Editing an antibody Fv against a Pyrobaculum aerophilum nucleotidyltransferase domain

The surface this antibody covers is a largely hydrophobic patch of helices and a short strand, with exposed backbone near its middle and a tryptophan to one side. It belongs to a polymerase beta nucleotidyltransferase domain-containing protein from Pyrobaculum aerophilum. All structures and binding effects here come from computation, and none has been observed experimentally.

Target sequence: MSLVEKLRQVDWGAVGARLVILHGSALWKASPRDIDLVIYTDRDVEEVMLNAMEAVENVAGLPADVYAFGDVNEINCVLFLQAVANGVLIYNDLKGREVLIRAINVCNDYIIMREKVEFTKKFIKGVLRRVTQ

Starting Fv: VH: EVQLQESGPSLVKPSQTLSLTCSVTGDSISSDQWSWIRKFPGNKLEYMGYIVFFGFTFYHPSLKSRISITRDTSKNQHYLQLSSVTTEDTATYYCANRFGDYWGEGTLVTVSA VL: DIVLTQSPATLSVTPGDSVSLSCRASQSVGSFLHWYQQKSHESPRLLIKYTSYRASGIPSRFSGSGSGTDFTLSINSVETEDFGMYFCQQNSNLIRTFGGGTKLEIK

Heavy and light chain residues carry H: and L: and are numbered sequentially along each chain. Residues without a prefix belong to the target.

At the start, the phenylalanines of CDR-H2 cover V84, L89, L100, I101 and I104. In the middle, H:Q33, H:R98, L:N91 and L:R96 hydrogen bond to the stretch around A85, N86 and G87, while the CDR-L2 tyrosines lie against W28. This Fv is the initial working design, against which variants are compared until one replaces it.

The first variant combines L:N91R and L:N93E, and predicted affinity falls sharply. Both sit in CDR-L3, where L:N91 hydrogen bonds to Q82 and N86 and L:N93 only grazes Q82. The variant has no reliable pose to inspect, but a long, charged arginine plausibly fits badly where a small amide meets N86.

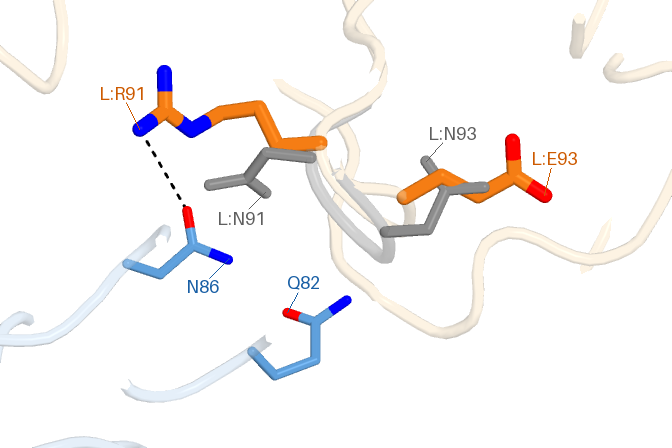
L:N91R and L:N93E beside Q82 and N86, with old side chains in gray, new ones in orange and target residues in blue. Only one of the repeated predictions is pictured each time, with dashes for its possible hydrogen bonds; the text counts only contacts that most of the models share.

With L:Y50F and L:Y53Q, predicted binding is weaker. Phenylalanine keeps the contact L:Y50 makes with W28, whereas glutamine hardly reaches W28 and K29, which the L:Y53 ring rests against. Lost ring packing is a likely cost, though the missing hydroxyl at L:50 may also matter.

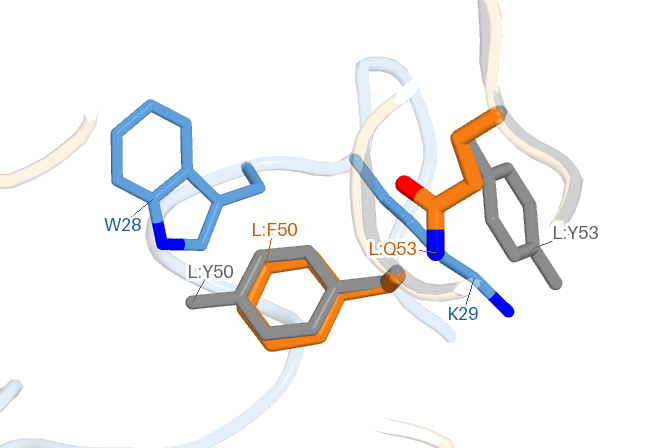
L:Y53Q and L:Y50F near W28 and K29, with the old binder laid onto the new pose.

H:Y50N together with L:N91T gives a much poorer predicted binder. The edits remove a CDR-H2 ring from A85 and replace the amide that bonds to N86 with a shorter, branched side chain. No dependable pose emerges, and either loss could be responsible.

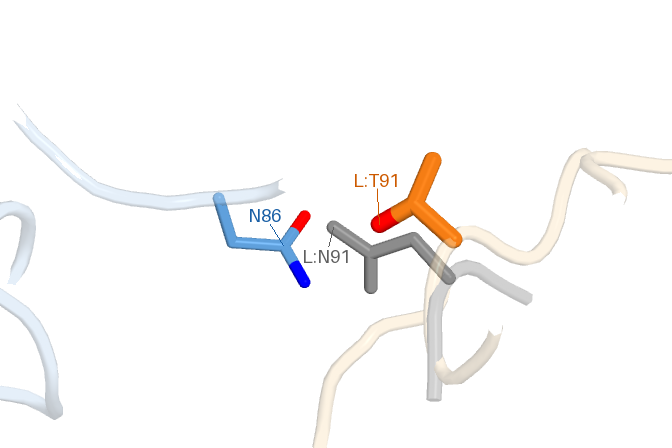
L:N91T next to N86.

Next come H:F54L and L:N91D, and predicted binding is greatly reduced. H:F54 lies across L89, N92, R97 and L100, and leucine offers a smaller hydrophobic surface there. Aspartate keeps the shape of L:N91 but adds a charge and cannot donate a side-chain hydrogen bond. With the placement uncertain, the effects cannot be separated.

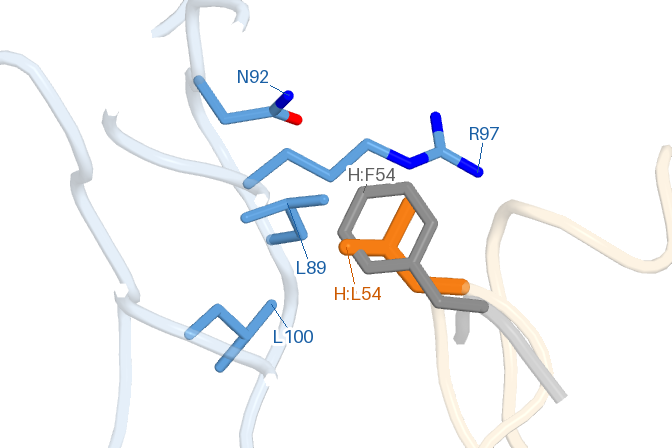
H:F54L among L89, N92, R97 and L100.

Pairing H:Y50I with L:Y53P makes predicted binding far weaker. One ring is taken from A85 and another from W28 and K29, and proline may also strain CDR-L2. The new contacts are unknown because the complex cannot be modelled with confidence.

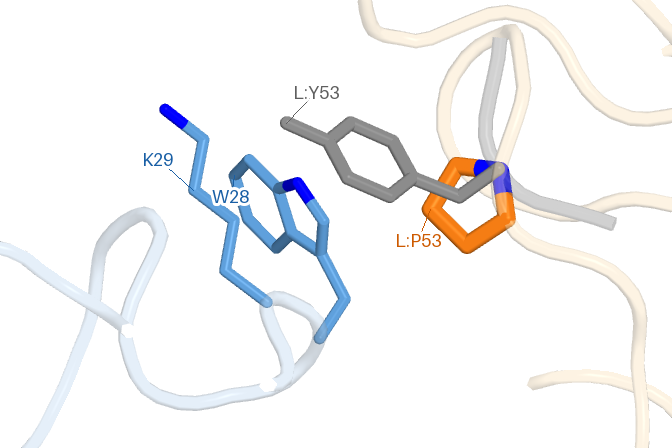
L:Y53P beside W28 and K29.

For H:F53A with L:Y50L, predicted affinity drops a long way. H:F53 normally fills the hydrophobic surface formed by V84, L89 and L100, which alanine is too small to cover, and leucine replaces a ring against W28. Again there is no trustworthy pose.

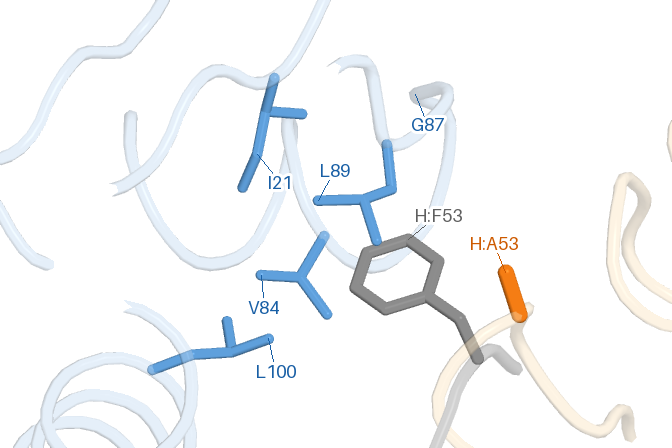
H:F53A with I21, V84, G87, L89 and L100.

The variant carrying H:F54E and L:S92Y is a better predicted binder. Glutamate retains contact with L89, R97 and L100 and adds a hydrogen bond to N92 and a salt bridge to R97, a sensible match for the polar rim of the patch. In CDR-L3, L:S92 only brushes Q82, while L:Y92 makes a backbone hydrogen bond to it as L:N91 gives up its own. H:F53 also reaches I21 and V88, and H:F56 reaches L100, so the gain may be spread around. Both edits enter the working design.

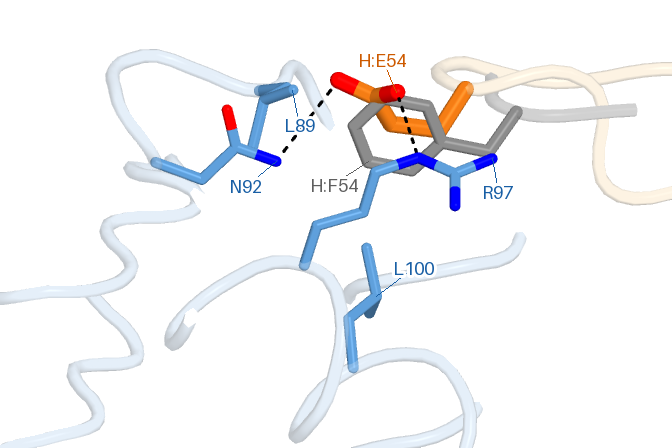
H:F54E among L89, N92, R97 and L100.

On that background, H:F99Y and L:Y53W reduce predicted binding severely. H:F99, in CDR-H3, has only a glancing contact with L27 and N86, and L:Y53 sits against W28 and K29. Both replacements are larger, so crowding is possible, but there is no credible pose to check it against.

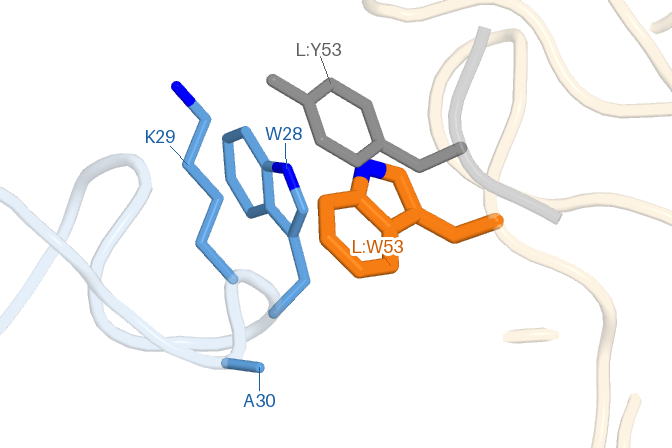
L:Y53W near W28, K29 and A30.

L:K49R and L:L94I follow, and predicted affinity rises. Framework position L:49 touches W28 with either side chain, and L:94 in CDR-L3 likewise stays on L81. Arginine's flat guanidinium group can suit a tryptophan, and isoleucine preserves the hydrophobic match. The only new contact is L:Y92 against V78, so the contacts explain little about which edit helps. Both are carried forward.

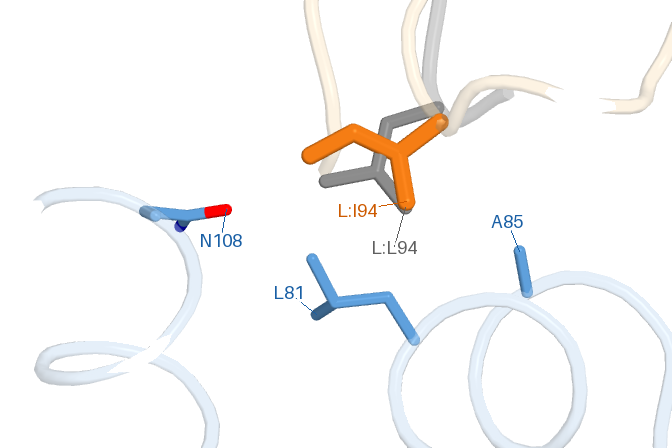
L:L94I with L81, A85 and N108.

When H:Y50F is combined with the reversion L:Y92S, predicted binding is weaker. Phenylalanine still covers A85. Serine keeps the backbone hydrogen bond to Q82 but loses the tyrosine's packing against V78 and Q82. This suggests that the L:Y92 ring is useful in itself, although H:Y50 loses its hydroxyl at the same time.

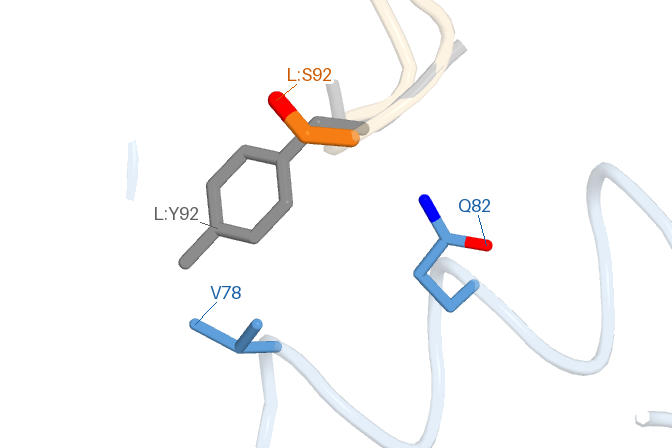
L:Y92S beside V78 and Q82.

H:F99V plus L:Y50L produces a steep fall in predicted affinity. Both positions touch W28 in the working design and still do afterwards, while H:E54 loses its hydrogen bond to N92. Small branched side chains probably cover the broad indole less well than rings do, even when contact persists.

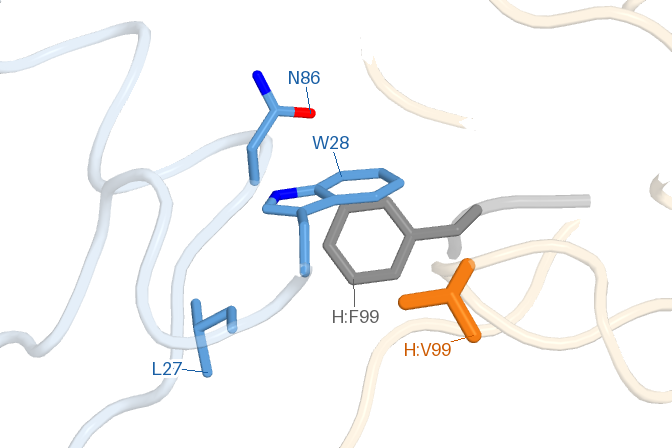
H:F99V near L27, W28 and N86.

With H:E54L and H:R98Q, predicted binding is improved. Leucine gives up the bond to N92 and the salt bridge, and instead rests on L89 and R97. In CDR-H3, glutamine makes the same bonds as arginine to the backbone of N86 and G87, and H:V52 now meets A85. Removing charges that must shed water on binding may be the advantage. The salt bridge is evidently dispensable here, and the tolerance for leucine points to L:N91D as the likelier problem in the earlier H:F54L variant, though the background differs. Both edits join the working design.

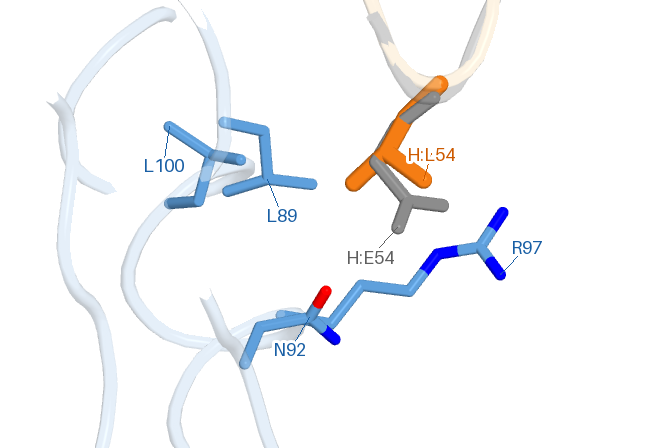
H:E54L among L89, N92, R97 and L100.

Introducing H:F53M and H:F99L makes a far poorer predicted binder. Methionine touches the same I21, V84, V88, L89 and L100 as phenylalanine, while leucine leaves L27 and scarcely meets W28. L:Y92 loses its packing on Q82, though H:L54 gains L100 and H:Q98 adds a bond to N86. These shifts hardly explain so large a drop, which may reflect a looser fit without the rigid rings.

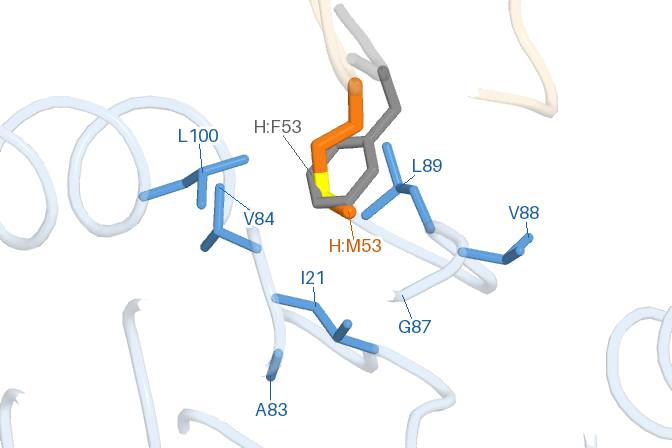
H:F53M with I21, V84, V88, L89 and L100.

After H:Y50H and H:F53G, predicted binding is much weaker. Histidine trades packing on A85 for a hydrogen bond to its backbone, and glycine all but abandons the hydrophobic patch, keeping a faint touch on L89. The pose moves: H:S30 bonds to R8 through backbone, and H:Q33 and H:Q98 gain contacts with N86, but H:L54 leaves R97, L:N91 loses its side-chain bond to N86 and L:Y92 leaves V78. The new polar contacts apparently cannot make up for the emptied patch and these losses.

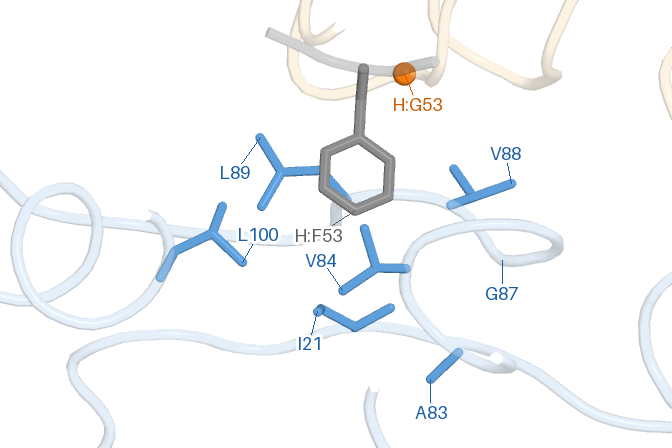
H:F53G with I21, V84, V88, L89 and L100.

L:Y50F with L:Y53V lowers predicted affinity. Both positions still touch W28, but valine no longer reaches K29. The result echoes the L:Y53Q variant, yet both include L:Y50F, so the cost could lie with either tyrosine.

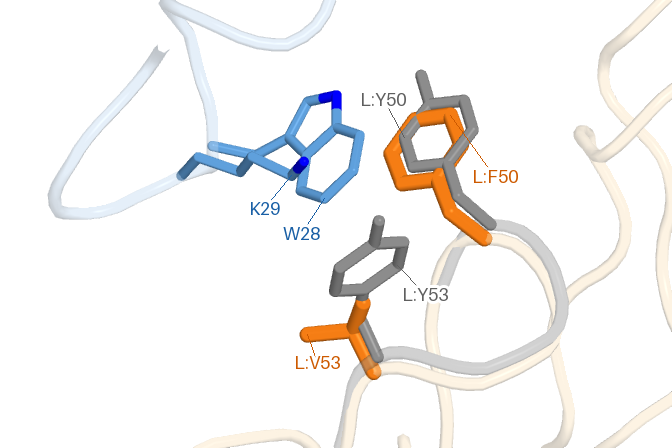
L:Y53V and L:Y50F beside W28 and K29.

The best design overall is the working design from the H:E54L and H:R98Q variant. Relative to the start it carries H:F54L, H:R98Q, L:K49R, L:S92Y and L:L94I. Its predicted binding is much stronger, and its interface is modelled with confidence.

Final Fv: VH: EVQLQESGPSLVKPSQTLSLTCSVTGDSISSDQWSWIRKFPGNKLEYMGYIVFLGFTFYHPSLKSRISITRDTSKNQHYLQLSSVTTEDTATYYCANQFGDYWGEGTLVTVSA VL: DIVLTQSPATLSVTPGDSVSLSCRASQSVGSFLHWYQQKSHESPRLLIRYTSYRASGIPSRFSGSGSGTDFTLSINSVETEDFGMYFCQQNYNIIRTFGGGTKLEIK

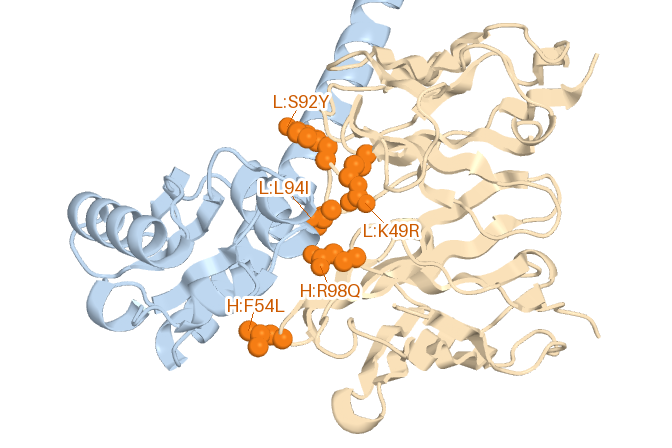
The whole final complex, with the target in pale blue, the binder in pale orange and side chains that differ from the start as orange spheres.

The predictions favor aromatic cover for the hydrophobic surface: H:F53 on I21, V84, V88, L89 and L100, with H:Y50 on A85 and the unedited H:F56 and H:F58 extending toward I104. At the rim, H:54 can be glutamate or leucine, with leucine in the best combination. The center appears to want well-placed hydrogen bonding groups, supplied by H:Q33 and L:R96 at A85, H:Q98 at the N86 and G87 backbone, and L:N91 at N86. Around L27, W28 and K29, the favored set is H:F99, L:Y50 and L:Y53 with L:R49 alongside, while L:Y92 and L:I94 cover V78, Q82 and L81.

Every variant that replaces L:N91, H:F53, H:F99, H:Y50, L:Y50 or L:Y53 has weaker predicted binding. Since edits always come in pairs, no single one is proven harmful, but the predictions argue against changing the L:N91 amide and against shrinking or enlarging those rings.